The target is a helix-turn-helix transcriptional regulator from Escherichia coli.

Target sequence: MNTNPNILTIREVAELTGISVGSIRRYIGKPDTNLFPMPFTERGKKLLWHRHEIEEWMNRPRGERLK

Starting antibody Fv, with heavy (HC) and light (LC) chains each numbered sequentially: VH: QVQLQESGPGLVKPSETLSLTCTVSGGSISSGKYDWGWIRQPPGKGLEWIGSIYYNGSTNYNPSLKSRVTISVDTSKNQFSLKMNSMTAADTAVYYCARAGIYVSDSDDDTMSLYLAYWGQGTLVTVSS VL: QSALTQPPSVSGAPGQRVAISCTGSSANIGGGYPVHWYQQLPRTAPKLLIYGNDKRPSGVPDRFSGSQSGTSASLVITGLQPEDEADYFCQSNDNNSPGGVFGTGTKVTVL

Structure prediction before any mutation:
């Protein structure tokens, strides 16, 4: 299986962050309500994130992760 | 609540370029990570997606129009724009701008689908000599 | 595939139920891409009516409902009212058309 550990699926993002898949879907569906990283993939394609964006978001102070 | 208003010429000569601008109020293009779209409707006919732009400048275009379409954003003016080259009588239509919401399917293939939650009032563009 | 297929027209008397089909293929609706619906009253811009197959935005009455099965979707209007006389369009997308595609449109006539 050819996987890039720096490219994360929604389930891998959920595992890394401890945030449910359902909450991640809600965050990216309402991007003006939060600062969660948007997936980088084209619309209509599978949701993928760069690991570094997720890790950077996780390392922010608590008040800087949400709007 | 977000509002959109199209502006531009109502009359374009054949072979010339259409240039339309959509001004966004009640919300900010730069503060939200939504897609911003252009749709057209020939008089008495159906809707056709022209294309959209994400706030960061990424675009997606209807493949049948892609060769003649450019969509751009100006975040400082809170506007996005449509240019369409080589206009013909077949391009006569009402042109709409819209903000697209994002829906994520909860199937095994999680993908983003776009739906048009907020529409401008539309502007008629007539192509005639 | 250029467009999703809808019947050109449906009609009903006030209080009746009408259903509008939206027929796609395995590449779009049948591939798990959701369907959105728009209402267009005469001489107005389209308005979002249903998104994500069956979800109503705030302000849309519960007499409007959507569903999806196989390669098709359906919009149902119960308790038909004179103000429901409009054109209705479905929309979906596929893996190769991120901007999506609209249905051919259905005129609802209230008798």
């Amino acid at each position: 299986m050819n996987t890039n550990p720096n490219i994360l699926t929604i389930r891998e993002v959920a595992e890394l962050t401890g945030i449910s898949v359902g909450s991640i879907r809600r965050y990216i569906g309402k991007p003006d309500t939060n600062l969660f990283p948007m997936p980088f993939t084209e619309r209509g394609k599978k949701l993928l994130w760069h690991r570094h964006e997720i890790e950077e978001w996780m390392n922010r102070p608590r008040g800087e992760r949400l709007k | 609540q977000v509002q959109l208003q199209e502006s531009g010429p109502g009359l374009v000569k054949p072979s010339e370029t259409l240039s339309l601008t959509c001004t966004v109020s009640g919300g900010s293009i730069s503060s939200g990570k939504y897609d911003w779209g252009w749709i057209r409707q020939p008089p008495g006919k159906g809707l056709e997606w022209i294309g959209s732009i994400y706030y960061n400048g990424s675009t997606n275009y209807n493949p049948s129009l892609k060769s003649r379409v450019t969509i751009s954003v100006d975040t400082s003016k809170n506007q996005f724009s449509l240019k369409m080259n080589s206009m013909t009588a077949a391009d006569t239509a009402v042109y709409y701008c819209a903000r697209a919401g994002i829906y994520v399917s909860d199937s095994d293939d999680d993908t983003m689908s776009l739906y048009l939650a907020y529409w401008g009032q539309g502007t008629l563009v007539t192509v005639s000599s | 595939q250029s467009a999703l297929t809808q019947p050109p027209s449906v009609s009903g008397a006030p209080g009746q139920r009408v259903a509008i089909s939206c027929t796609g293929s395995s590449a779009n609706i049948g591939g798990g891409y959701p369907v959105h619906w728009y209402q267009q009253l005469p001489r107005t811009a389209p308005k979002l009516l249903i998104y994500g197959n069956d979800k109503r935005p705030s302000g849309v009455p519960d007499r409007f409902s959507g569903s999806q099965s196989g390669t098709s979707a359906s919009l149902v209007i119960t308790g038909l009212q004179p103000e429901d006389e409009a054109d209705y369009f479905c929309q979906s997308n596929d893996n190769n058309s991120p901007g999506g595609v609209f249905g051919t449109g259905t005129k609802v006539t209230v008798l």

All structures and binding effects here are computed, not measured.

What does HC M112L/L114F with LC N95D do? HC M112 rests against target P39, R43 and L47 and pairs backbones with G44. HC L114 touches target R43, and the LC N95 backbone hydrogen-bonds to target K45.

Result: The variant is expected to hurt, so the starting design remains the parent sequence. It cannot be placed reliably on the target, leaving the cause unclear.

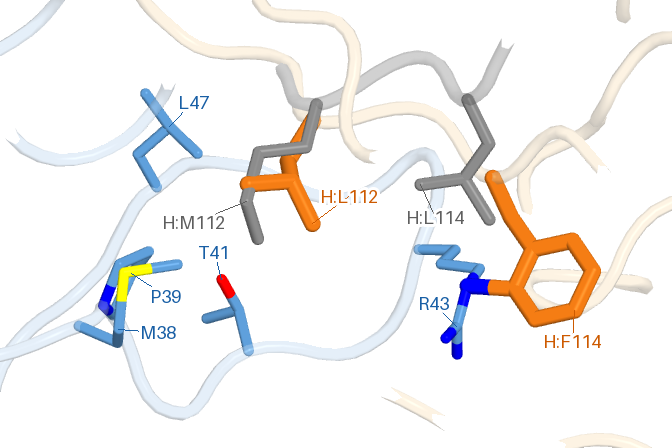
HC M112L/L114F near target P39, R43 and L47, with old side chains gray, new ones orange and target residues blue. Throughout, dashed lines are the polar contacts of just the one model drawn; only those that persist from model to model count as bonds in the text.

How does HC D110M/T111G/M112L fare? In this loop, CDR-H3, D110 touches target I10, salt-bridges R25 and pairs backbones with L47. HC T111 lies against target K45.

Result: These edits are expected to help and enter the parent sequence. HC M110 and G111 only graze the target, while L112 meets target I28, R43 and L47 and keeps the G44 bond. HC I102, D106 and D108 gain contacts with target G29, R25 and R11, respectively, suggesting that glycine lets the loop resettle.

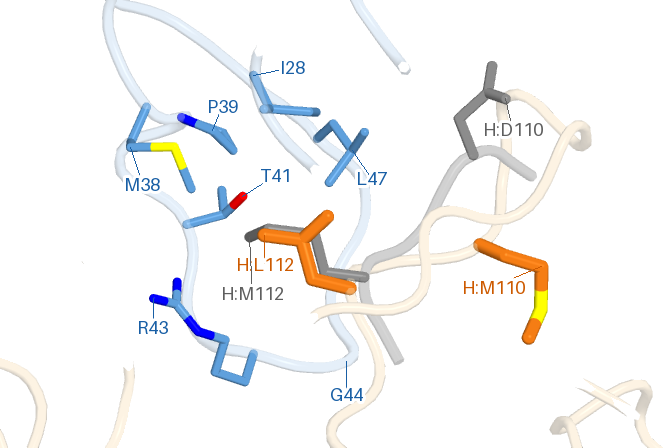
HC D110M/M112L beside target I28, R43, G44 and L47.

What about HC S105R/D106R/D108S? The S105 and D106 backbones hydrogen-bond to target R25, and HC D108 salt-bridges target R11 and R25.

Result: They are expected to hurt badly, and no dependable binding mode emerges. Trading acids for positive charge beside target arginines probably brings repulsion.

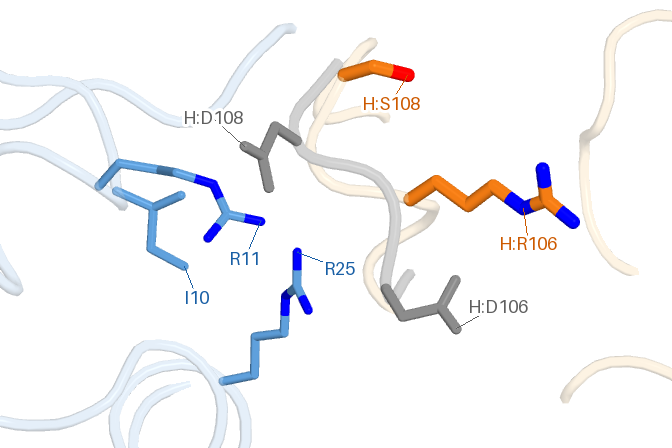
HC D106R/D108S overlaid on the parent's pose, near target I10, R11 and R25.

And HC S105E/G111P/L112G? S105 bonds to target R25, HC G111 skims target residues 44–47, and HC L112 sits against target I28, R43 and L47.

Result: This is expected to hurt greatly, with the pose uncertain. Proline may constrain the loop, while glycine removes a hydrophobic anchor.

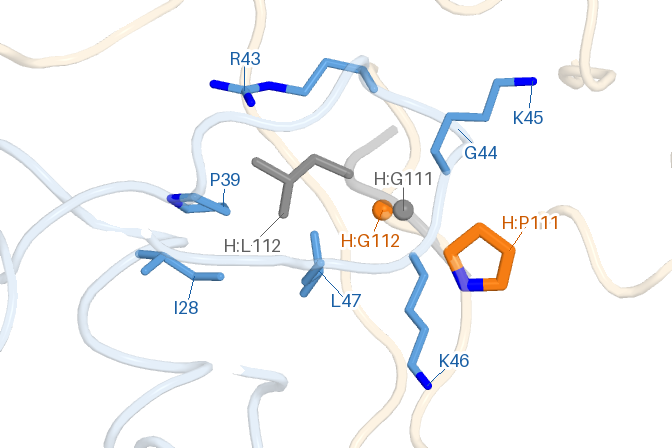
HC G111P/L112G near target I28, G44, K45 and L47.

What follows from HC Y54I/L112I with LC Y33N? HC Y54 leans on target R43, HC L112 contacts target I28, R43 and L47, and LC Y33 grazes target G44.

Result: The combination is expected to hurt severely, giving no trustworthy pose. Lost aromatic surface or isoleucine's different branching could be responsible.

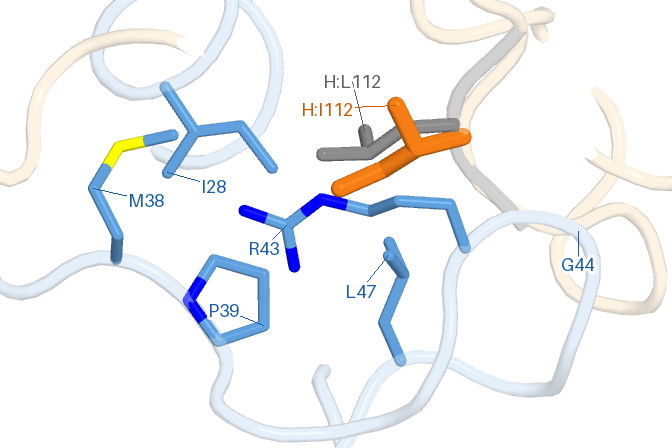
HC L112I among target I28, P39, R43 and L47.

How about HC S107T/D108R/D109N? S107 brushes target R25, HC D108 bridges to target R11 and R25, and HC D109 to target K46.

Result: Expected to hurt sharply, this variant has no clear placement. Reversing one negative charge and erasing another likely suits this basic patch poorly.

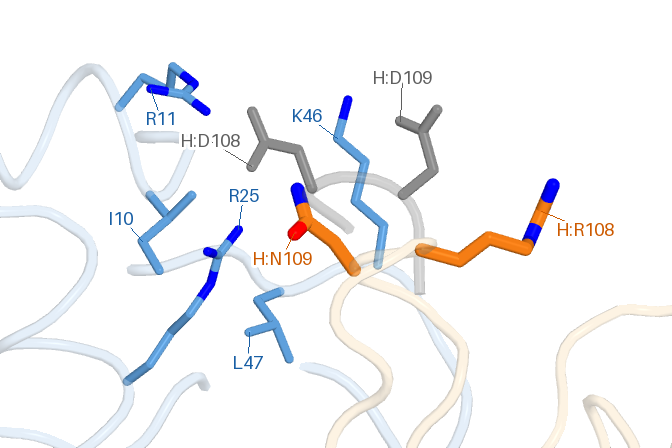
HC D108R/D109N overlaid on the parent's pose, near target R11, R25 and K46.

What happens with HC S107N/L114F and LC G100D? HC S107 brushes target R25, HC L114 touches target R43, and LC G100 has no steady contact.

Result: The set is expected to help and joins the parent sequence. HC N107 remains peripheral. Target R43 loses contact with HC Y54 and L112 but meets HC F114, salt-bridges LC D100 and bonds to the LC P98 backbone. An aromatic ring and an acid plausibly suit its flat, charged tip.

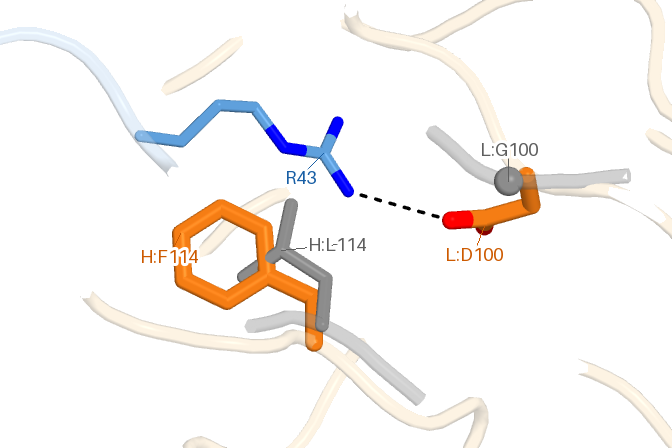
HC L114F and LC G100D around target R43.

What is the effect of HC D35L/I102N/D106A? D35 salt-bridges target R43, HC I102 lies on target G29 and P31, and the HC D106 backbone bonds to target R25.

Result: No real change is expected, and the parent sequence stays. HC L35 only skims target R43, but HC N102 hydrogen-bonds to the target I28 backbone, perhaps compensating. HC A106 keeps the R25 bond, which needs no particular side chain.

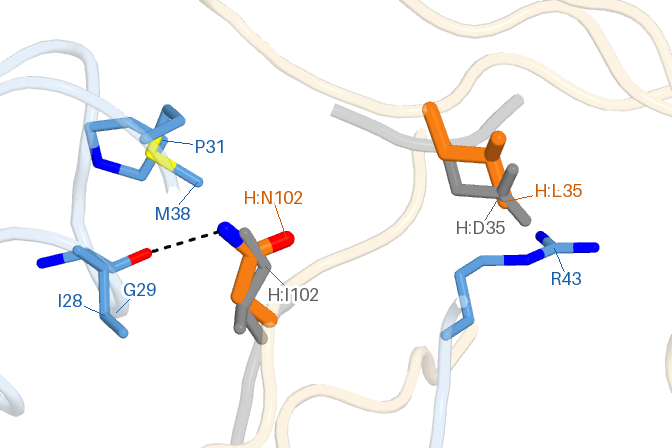
HC D35L/I102N near target I28, G29, P31 and R43.

Where does HC I102W/D106E/G111F lead? I102 covers target G29 and P31, HC D106 bonds to target R25, and HC G111 skirts target residues 44–47.

Result: It is expected to hurt heavily, and the complex is unresolved. Each replacement is larger, so crowding is a possible cause.

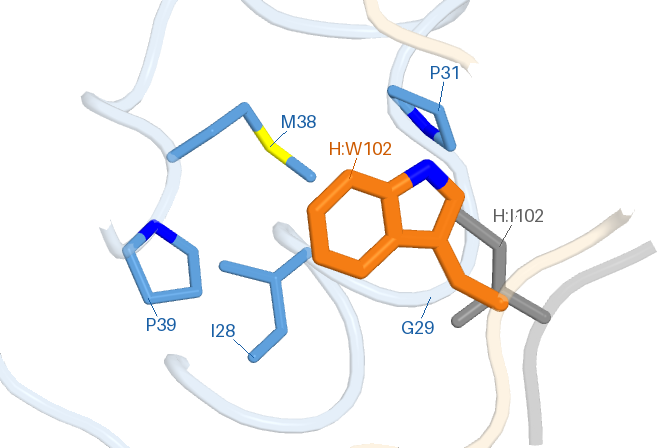
HC I102W beside target I28, G29 and P31.

What about HC I102V/S105K, at the contacts with target G29 and P31 and the backbone bond to target R25?

Result: The pair is expected to hurt substantially, leaving no credible pose. Since position 102 accepts asparagine in another variant, lysine near target R25 is the likelier culprit, though this is unproven.

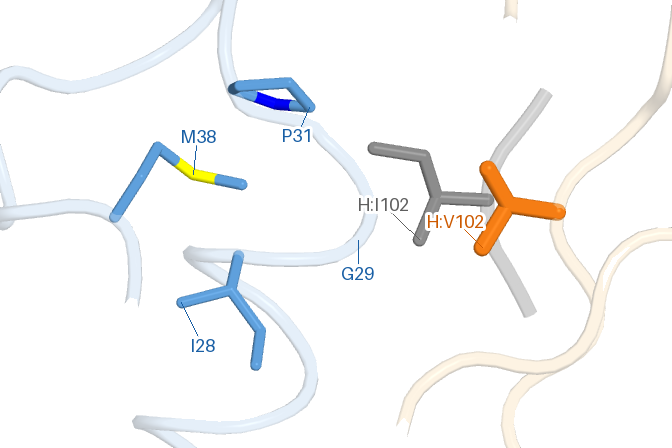
HC I102V beside target G29 and P31.

How does HC S58K with LC N95D fare? Neither original residue steadily touches the target in the parent sequence.

Result: The pair is expected to help and is carried forward. HC K58, in CDR-H2, salt-bridges target E42, a plausible source of the gain, while LC D95 just reaches target K45. HC G111 also pairs backbones with K45, and LC Y33 settles against target G44.

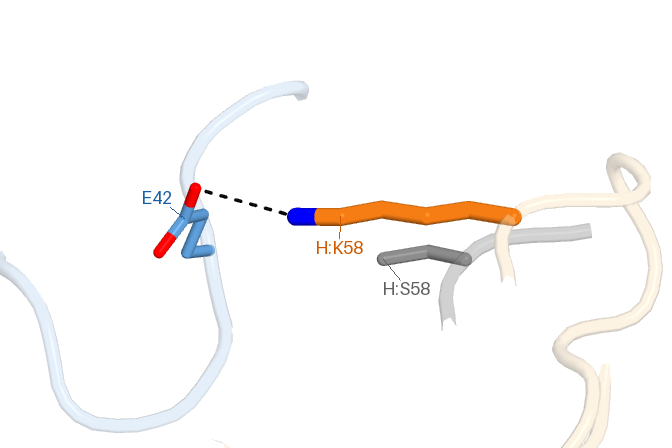
HC S58K next to target E42.

What does HC Y34I/Y55Q with LC D100E do? HC Y34, in CDR-H1, covers target P31 and D32 and hydrogen-bonds to D32. HC Y55 rests on target M38, and LC D100 now only grazes target R43.

Result: These edits are expected to hurt considerably. HC I34 retains only its touch on target D32, and HC Q55 lets go of target M38. New salt bridges, LC E100 to target R43 and HC R99 to target D32, apparently cannot replace the tyrosines.

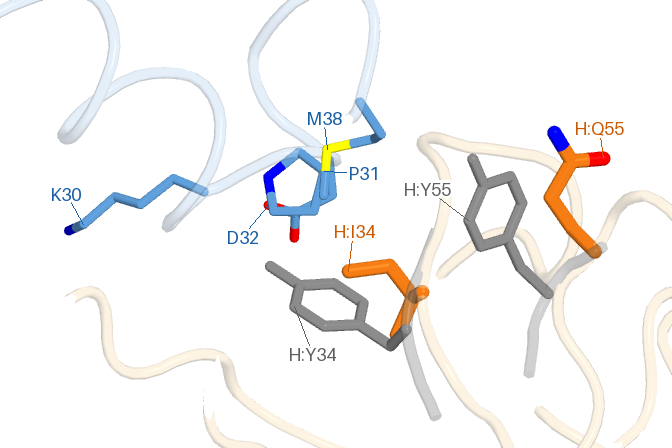
HC Y34I/Y55Q near target P31, D32 and M38.

And HC D35S/V104G with LC Y33I? HC D35 bridges to target R43, HC V104 nestles against target R25 and I28, and LC Y33 against target G44.

Result: The variant is expected to hurt greatly, with its position in doubt. Losing D35 is tolerated in an earlier combination, so the missing valine or tyrosine may matter more.

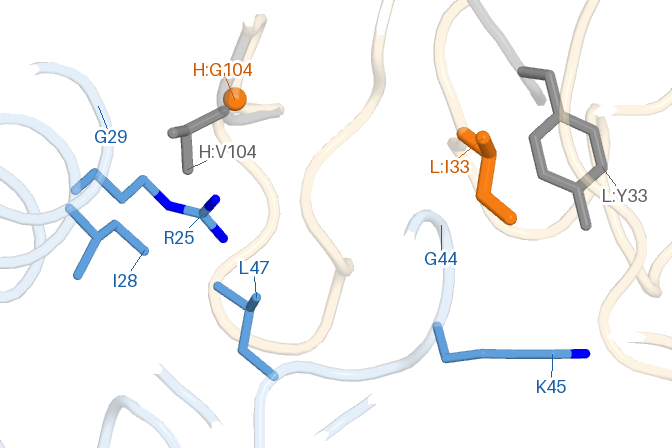
HC V104G and LC Y33I near target R25, I28 and G44.

What comes of HC S105P/D106I/L112A? S105 and D106 bond to target R25 through their backbones, and HC L112 fits among target I28, P39 and L47.

Result: They are expected to hurt badly, and no firm pose is found. Alanine probably underfills the hydrophobic site, and proline may distort the loop.

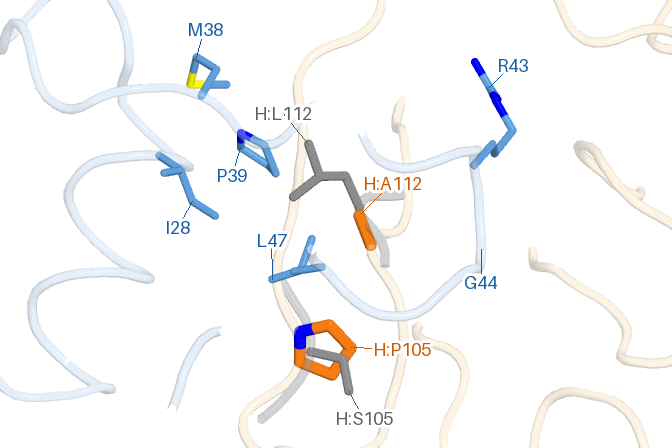
HC S105P/L112A, with target I28, P39 and L47.

How about HC G32K/K33Y/D109W? G32 skims target P31 and D32, HC K33 lies on target P31, and HC D109 salt-bridges target K46.

Result: This is expected to hurt severely, with no reliable model of the complex. Added bulk or the lost salt bridge could explain it.

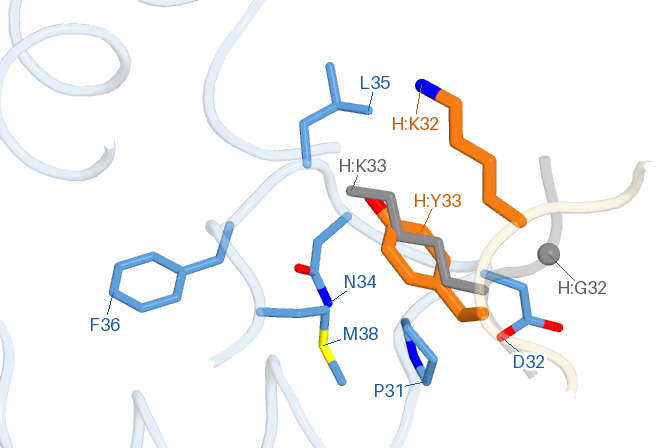
HC G32K/K33Y near target P31 and D32.

What happens with HC S52T/K58L/D109G? S52 hydrogen-bonds to target R43, while HC K58 and D109 salt-bridge target E42 and K46, respectively.

Result: The edits are expected to hurt strongly, and the pose is indeterminate. Removing both charged partners is a likely reason.

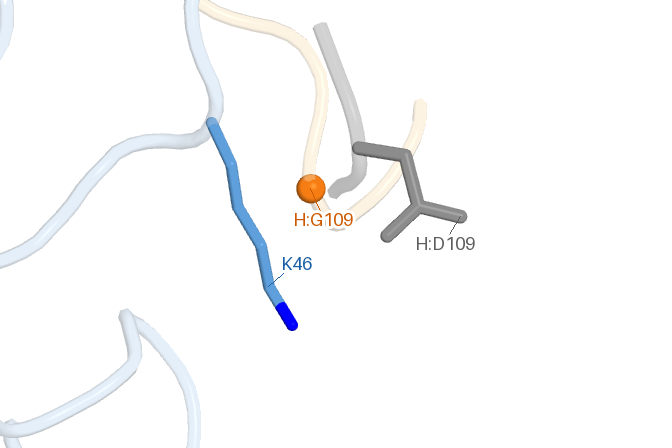
HC D109G beside target K46.

The best design carries HC S58K/S107N/D110M/T111G/M112L/L114F and LC N95D/G100D, and is predicted to bind far better than the start. It includes every edit of the unfavorable first variant, so context evidently matters.

Final sequence: VH: QVQLQESGPGLVKPSETLSLTCTVSGGSISSGKYDWGWIRQPPGKGLEWIGSIYYNGKTNYNPSLKSRVTISVDTSKNQFSLKMNSMTAADTAVYYCARAGIYVSDNDDMGLSFYLAYWGQGTLVTVSS VL: QSALTQPPSVSGAPGQRVAISCTGSSANIGGGYPVHWYQQLPRTAPKLLIYGNDKRPSGVPDRFSGSQSGTSASLVITGLQPEDEADYFCQSNDDNSPGDVFGTGTKVTVL

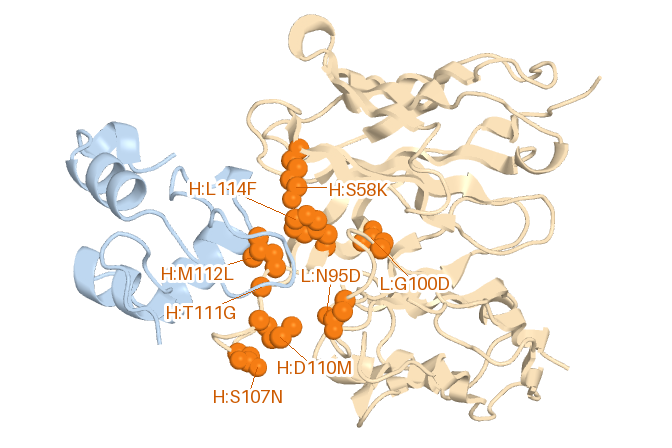
The final complex, with the target pale blue, the binder pale orange and changed side chains as orange spheres.

What does this target want from a binder? The predictions favor matched charges: acids at HC 108 and 109 for target R11, R25 and K46, and lysine at HC 58 for target E42. They favor hydrophobic HC V104 and L112 around target I28, tyrosines at HC 34 and 55 for target P31, D32 and M38, and LC Y33 for target G44. Target R43 suits an aromatic HC 114 with polar partners nearby.

They also favor a CDR-H3 that keeps its backbone bonds to target R25, G44 and K45, with serine at 105 and glycine at 111. They argue against positive charge near target R25, proline or large aromatics at the loop positions tried from 102 to 111, and shrinking the hydrophobic anchors. Because every variant combines edits, each of these preferences is an inference.